The target is a peroxiredoxin, with the sequence: MDLAGRRFGLMLSTDPAHPNLQTAIGLSSAALTRGADVYLYLIDDGVAAVEDPRVQGLAERGAKLFVCAYGCQKRRLPLSERATNCGLVVLTDVINGTERFLALN

The starting binder is a nanobody (VHH), numbered sequentially along its chain: EVQLVESGGGLVQAGGSLRLSCAASGFTFSDSSMGWYRQAPGKQRVVVASINSIFRTEYPDSVKGRFTISRDNAKNTVYLQMNSLKPEDTAVYYCAKYLGSYRKEVSHWGQGTQVTVSS

The predicted pose of the binder on its target:
């Protein structure tokens, strides 16, 4: 595991039909396979991906999954019991707490 | 108003385990950094575990590998799992809320729960 102890962060803001979802899943999966700690933050239209089986599969493999609670409420989506429902303070902590951070807009 | 209520303390034999809980209210728990401190008789209160909003944890060498802090944001609760307890772990354990995201200063304390480790 050549990324053990490394911290990788991703923000996803686009809806599930956008190609960014596949990119986020692929990058997160590859990082997990190499032993990295992965932090995935869903915001804006990206909140609709929280229950996607592939996204949940990343969480089952140890990724930390965060979802913007305001984004869910604004879109009348239920708050997931399988993610951390949070606000922008937590996004700041993801950015500051990871060694590489990517935003997929 | 901020309230922190510890529970789960008690008497345990050396080598045993104990799990402390801290129920929090009066603030946005999921945004906060939390910690566990302890104070032995005649000693200063010292940190034994901390956890931030993205689940990053820190421990002093004296408890590393034996103590585990965790949080449940759905229950507004922070936990301290204490394994392989030694008589030197005997202390009052306090839950702590930190002042902000980027500081090490405690803004609020719980009332404390006694942990006594006997041989």
């Amino acid at each position: 595991m050549d990324l053990a102890g490394r911290r990788f962060g991703l923000m996803l803001s686009t809806d599930p039909a956008h190609p960014n979802l596949q990119t986020a899943i692929g990058l997160s999966s590859a990082a997990l396979t190499r032993g990295a700690d992965v932090y995935l933050y869903l915001i804006d239209d990206g909140v609709a991906a929280v229950e996607d089986p592939r996204v949940q599969g990343l969480a089952e493999r140890g990724a930390k999954l965060f979802v913007c609670a305001y984004g869910c409420q604004k879109r009348r989506l239920p708050l997931s019991e399988r993610a951390t429902n949070c606000g922008l303070v937590v996004l700041t902590d993801v950015i500051n707490g990871t060694e590489r951070f990517l935003a997929l807009n | 108003e901020v309230q922190l209520v510890e529970s789960g303390g008690g008497l345990v034999q050396a080598g045993g385990s104990l799990r402390l809980s801290c129920a929090a209210s009066g603030f946005t728990f999921s945004d906060s950094s939390m910690g566990w401190y302890r104070q032995a008789p005649g000693k200063q209160r010292v940190v034994v575990a901390s956890i931030n909003s993205i689940f990053r944890t820190e421990y002093p060498d004296s408890v590393k590998g034996r103590f585990t802090i965790s949080r449940d944001n759905a229950k507004n609760t922070v936990y301290l799992q204490m394994n392989s307890l030694k008589p030197e772990d005997t202390a009052v354990y306090y839950c702590a809320k930190y002042l902000g995201s980027y500081r090490k200063e405690v803004s609020h304390w719980g009332q404390g729960t006694q942990v006594t480790v006997s041989s």

All structures and effects on binding are a prediction model's best guesses, and none has been measured.

The first mutant, S53V/F55T/R56P, alters the binder's CDR2, where S53 hydrogen-bonds to target D93, F55 lies against target K64 and F66, and R56 contacts target R7 and hydrogen-bonds to the backbone of target G97. The calculation strongly disfavors it. No reliable binding pose emerges, and the loss cannot be assigned to any one mutation.

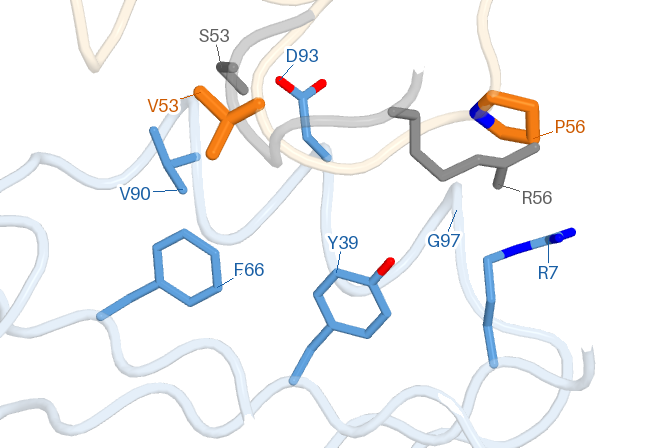
S53V and R56P near target R7, D93 and G97, with old side chains in gray, new ones in orange and target residues in blue. The close-ups each come from a single predicted structure, whose polar contacts are dashed; the discussion ignores those that don't recur across predictions.

I54Y/F55D/R56I also replaces F55 and R56, along with I54, which nestles among target Y39, F66, D93 and V94. It scores far below the starting design, and its placement is uncertain. Tyrosine may be too large for this mostly hydrophobic site and aspartate too polar to sit beside target F66, but their effects are not separated.

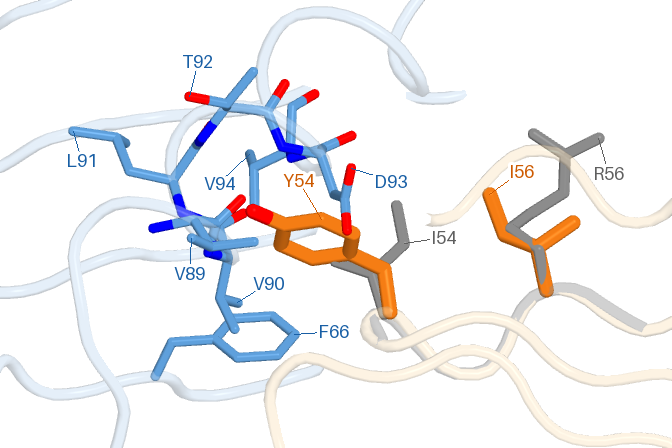
I54Y and R56I, overlaid on the earlier design's pose, with target residues including F66, D93 and V94.

S53N changes only the serine that bonds to target D93. The modelled interface deteriorates sharply, leaving no dependable pose. Asparagine can also donate hydrogen bonds, so its greater size or different geometry is the likelier problem.

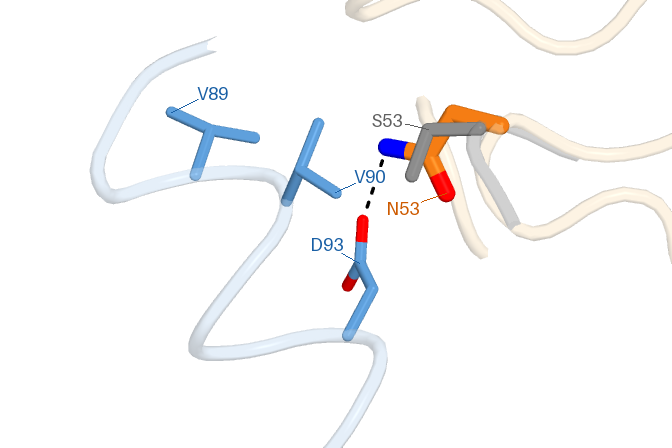
S53N beside target V89, V90 and D93.

S53A removes the hydroxyl with which the same serine reaches target D93. This is computed to be highly unfavorable, and the binder again cannot be placed with confidence. Since alanine adds no bulk, the starting design appears to depend on that hydrogen bond.

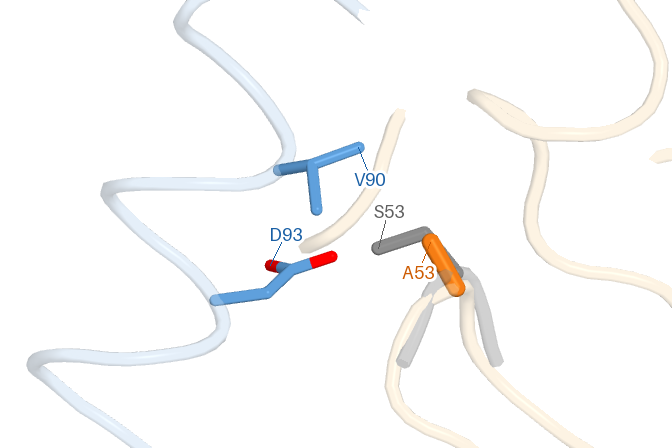
S53A beside target V90 and D93.

In CDR3, Y102E replaces a tyrosine that rests against target N96 and hydrogen-bonds to it. The mutant is favored by the calculation and becomes the current lead. E102 makes no persistent contact with the target, but in CDR1, S30 and D31 gain hydrogen bonds to the backbone of target N85 and G87, respectively. The benefit may be indirect, with loss of the tyrosine letting CDR1 settle more closely.

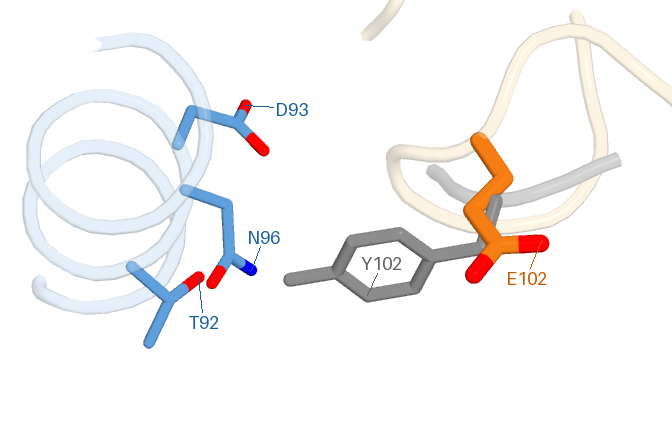
Y102E with target T92, D93 and N96.

S33A/R56I/G100T changes two residues without lasting target contacts, S33 in CDR1 and G100 in CDR3, together with R56, which lies against the similarly positive target R7. The modelled interface improves, and all three mutations join the current lead. I56 packs against target R7 and G97, while A33 and T100 form no lasting contacts and the new CDR1 hydrogen bonds disappear. Relief of charge repulsion is a plausible explanation, although R56I is not tested alone.

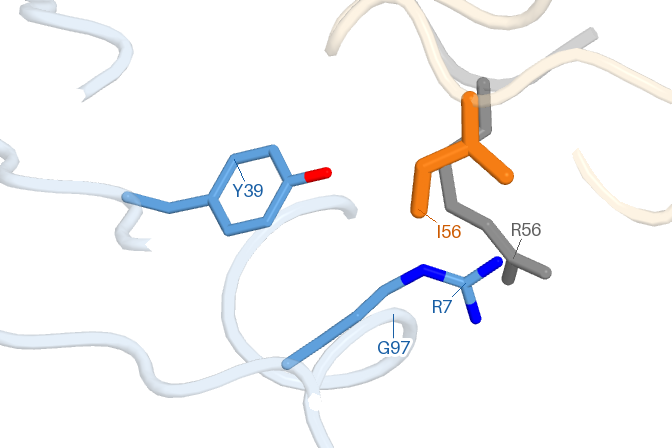
R56I with target R7, Y39 and G97.

S53H puts an imidazole ring in place of the hydroxyl bonded to target D93. It scores far below the current lead and yields no trustworthy pose. As with asparagine, the space beside target V90 and D93 is probably too tight.

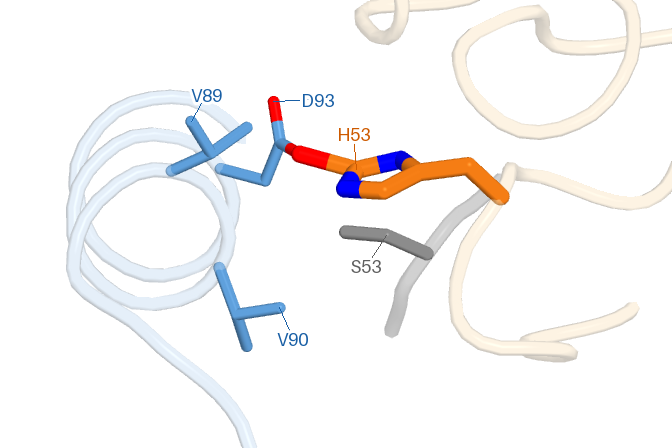
S53H beside target V89, V90 and D93.

S53Q/F55T/S101A replaces S53 and the CDR3 residue S101, both hydrogen-bonded to target D93 in the current lead, and the F55 ring that covers target K64 and F66. The combination is strongly disfavored, and the model finds no convincing way to seat it. Losing the hydroxyls, crowding position 53 and removing the ring could each contribute.

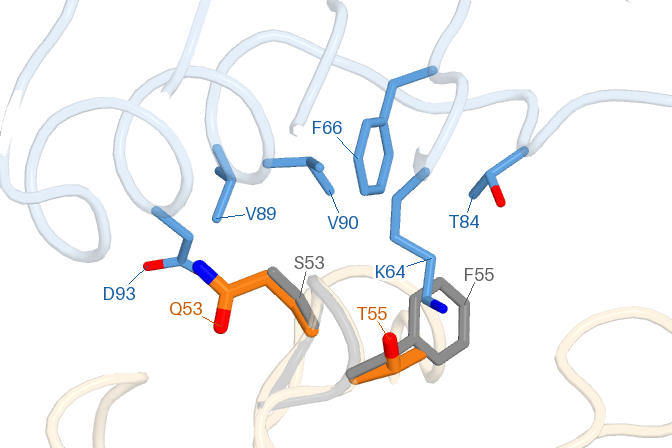
S53Q and F55T, overlaid on the earlier design's pose, with target residues including K64, F66 and D93.

F55L exchanges the ring on target K64 and F66 for a branched aliphatic side chain. The calculation finds this very unfavorable. L55 still reaches target K64 but loses F66, and a new contact between binder I56 and target Y39 does not compensate. Hydrophobicity alone seems insufficient without the reach and flat face of phenylalanine.

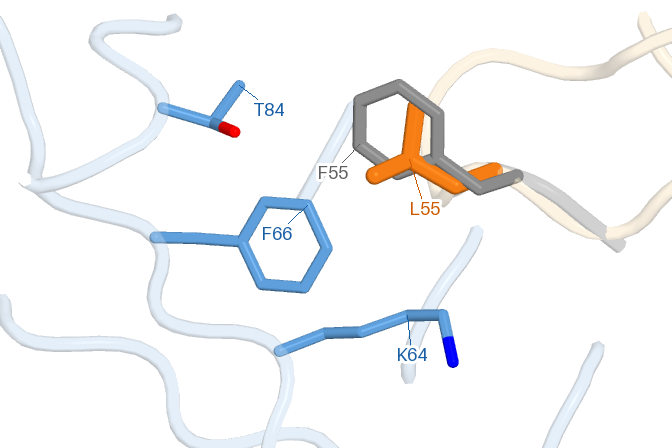
F55L with target K64, F66 and T84.

S30A trims a CDR1 serine that only grazes target V90. The mutant scores above the current lead and takes its place. A30 lightly brushes target T84, N85, C86 and V90, and binder D31 regains its hydrogen bond to the backbone of target G87. A small nonpolar side chain may help the loop fit against this stretch of the target.

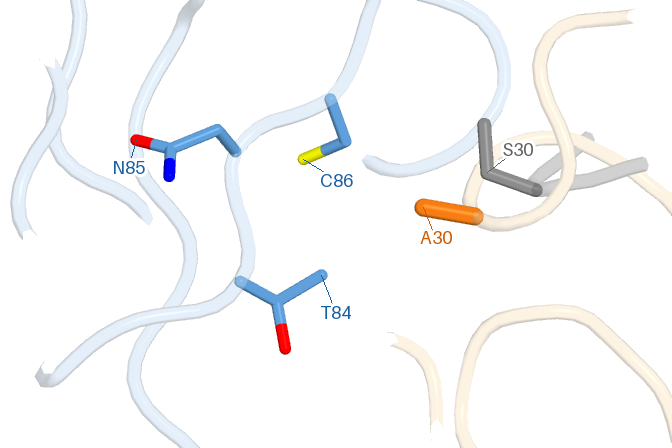
S30A beside target T84, N85 and C86.

F55P substitutes proline for the phenylalanine lying on target K64 and F66. The modelled interface deteriorates greatly. P55 keeps only a faint contact with target K64, and binder D31 loses its bond to target G87. As with leucine, the missing contact with target F66 is a likely cause, and proline may also distort the loop.

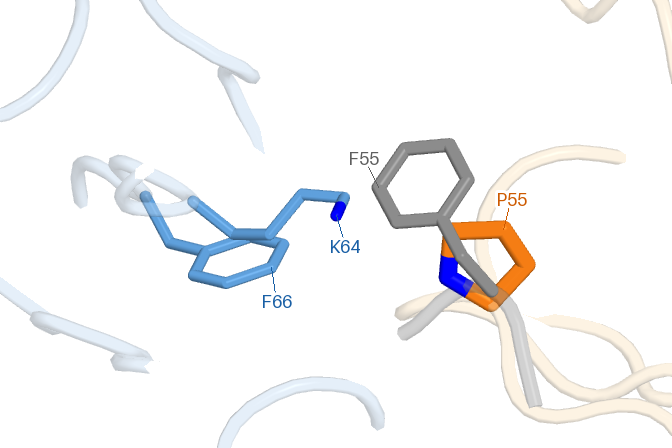
F55P with target K64 and F66.

S53A, now made in the current lead, again removes a hydroxyl bonded to target D93. This time the calculation is essentially indifferent, and the serine is retained. Binder A53 and D31 both pick up packing against target V90. The bond from binder S101 to target D93, absent from the starting design, may help explain why alanine is now tolerated.

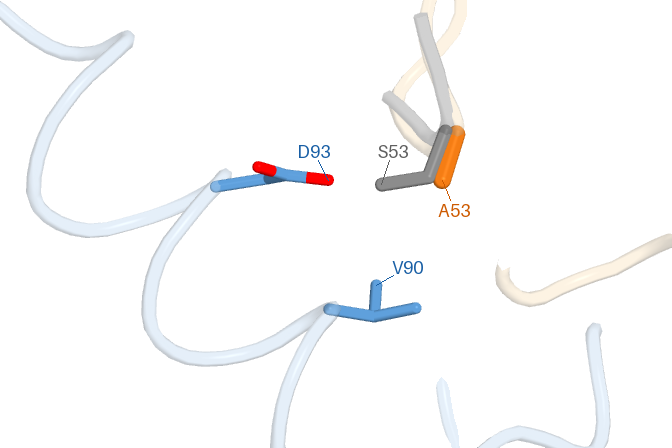
S53A beside target V90 and D93.

S101T adds a methyl group to the CDR3 serine that bonds to target D93. It scores about level with the current lead and is not carried forward. T101 preserves the hydrogen bond and also rests against target V89 and D93, so there seems to be room for the methyl but little to gain from it.

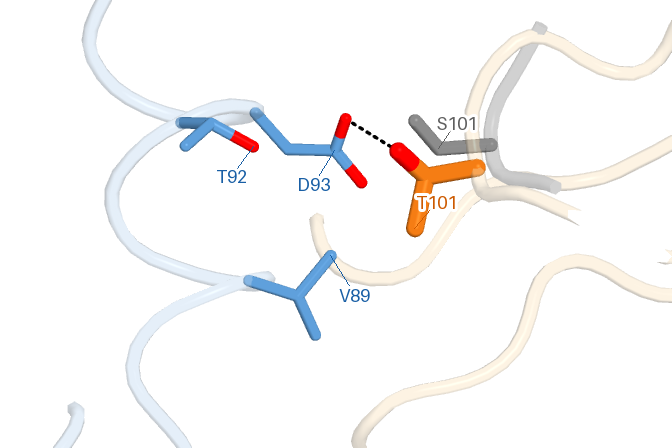
S101T with target V89, T92 and D93.

F55L is repeated with A30 present, once more replacing the ring against target K64 and F66. It is disfavored by the calculation, though less severely than before. Leucine again contacts target K64 without reaching F66, supporting the inference that packing between the aromatic rings matters.

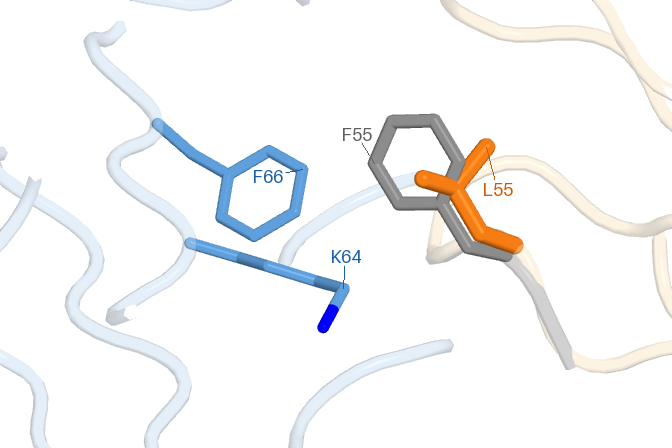
F55L with target K64 and F66.

A30S/I56R/T100G reverts A30, which skims target T84, N85, C86 and V90; I56, which lies on target R7 and G97; and T100, which has no stable target contact. The mutant scores below the current lead. S30 hydrogen-bonds to the backbone of target N85, G100 makes no lasting contact, and R56 brings positive charge back beside target R7. Renewed repulsion would fit the result, although the individual effects remain unresolved.

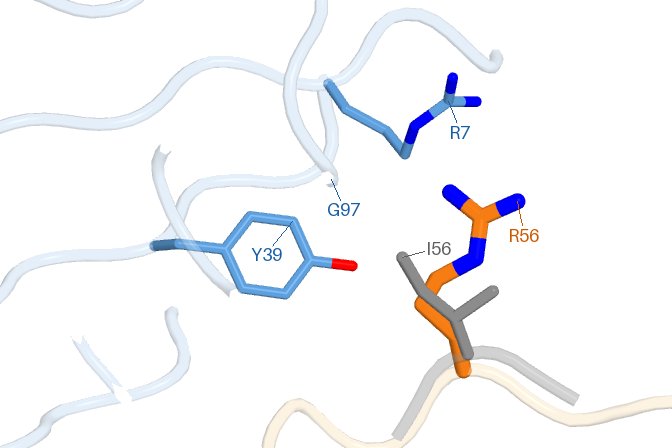
I56R with target R7, Y39 and G97.

S53R places a long, positive side chain where serine bonds to target D93. It is computed to be strongly unfavorable. R53 forms a salt bridge with target D93, but the binder shifts: its D31 loses target G87 and V89, and its I54 loses target Y39, which I56 contacts instead. Making room for arginine apparently costs more than the charge pair returns.

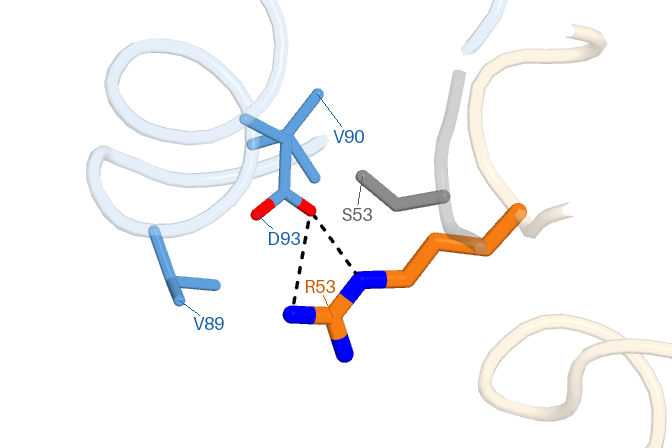
S53R beside target V89, V90 and D93.

The best design overall carries S30A/S33A/R56I/G100T/Y102E. It scores far above the starting design, and its interface is predicted with confidence. Its sequence is: EVQLVESGGGLVQAGGSLRLSCAASGFTFADSAMGWYRQAPGKQRVVVASINSIFITEYPDSVKGRFTISRDNAKNTVYLQMNSLKPEDTAVYYCAKYLTSERKEVSHWGQGTQVTVSS

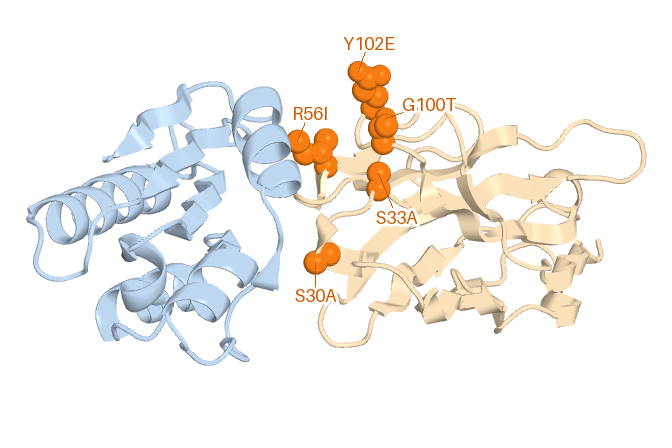
The whole final complex, with the target in pale blue, the binder in pale orange and the side chains that differ from the start as orange spheres.

Against this target, the predictions favor an interface built around a largely hydrophobic CDR2. Binder I54 sits among target Y39, F66, D93 and V94, though it is never varied alone. Position 55 does best as phenylalanine, which spans target K64 and F66 as leucine and proline do not. At position 56, designs with isoleucine beside target R7 are preferred to those with arginine when the rest of CDR2 is intact, with the caveat that the evidence comes from combined mutations.

Around target D93, the predictions favor small hydroxyl-bearing side chains: serine at binder position 53, where alanine is tolerated only in the improved background, and serine or threonine at 101. In CDR1 they favor alanine at 30, with D31 contacting target V89 and the G87 backbone, and in CDR3 glutamate over tyrosine at 102, despite its lack of a steady contact. The changes to avoid, by these calculations, are a side chain larger than serine at 53, even one of complementary charge, loss of the aromatic ring at 55, and probably a positive charge at 56.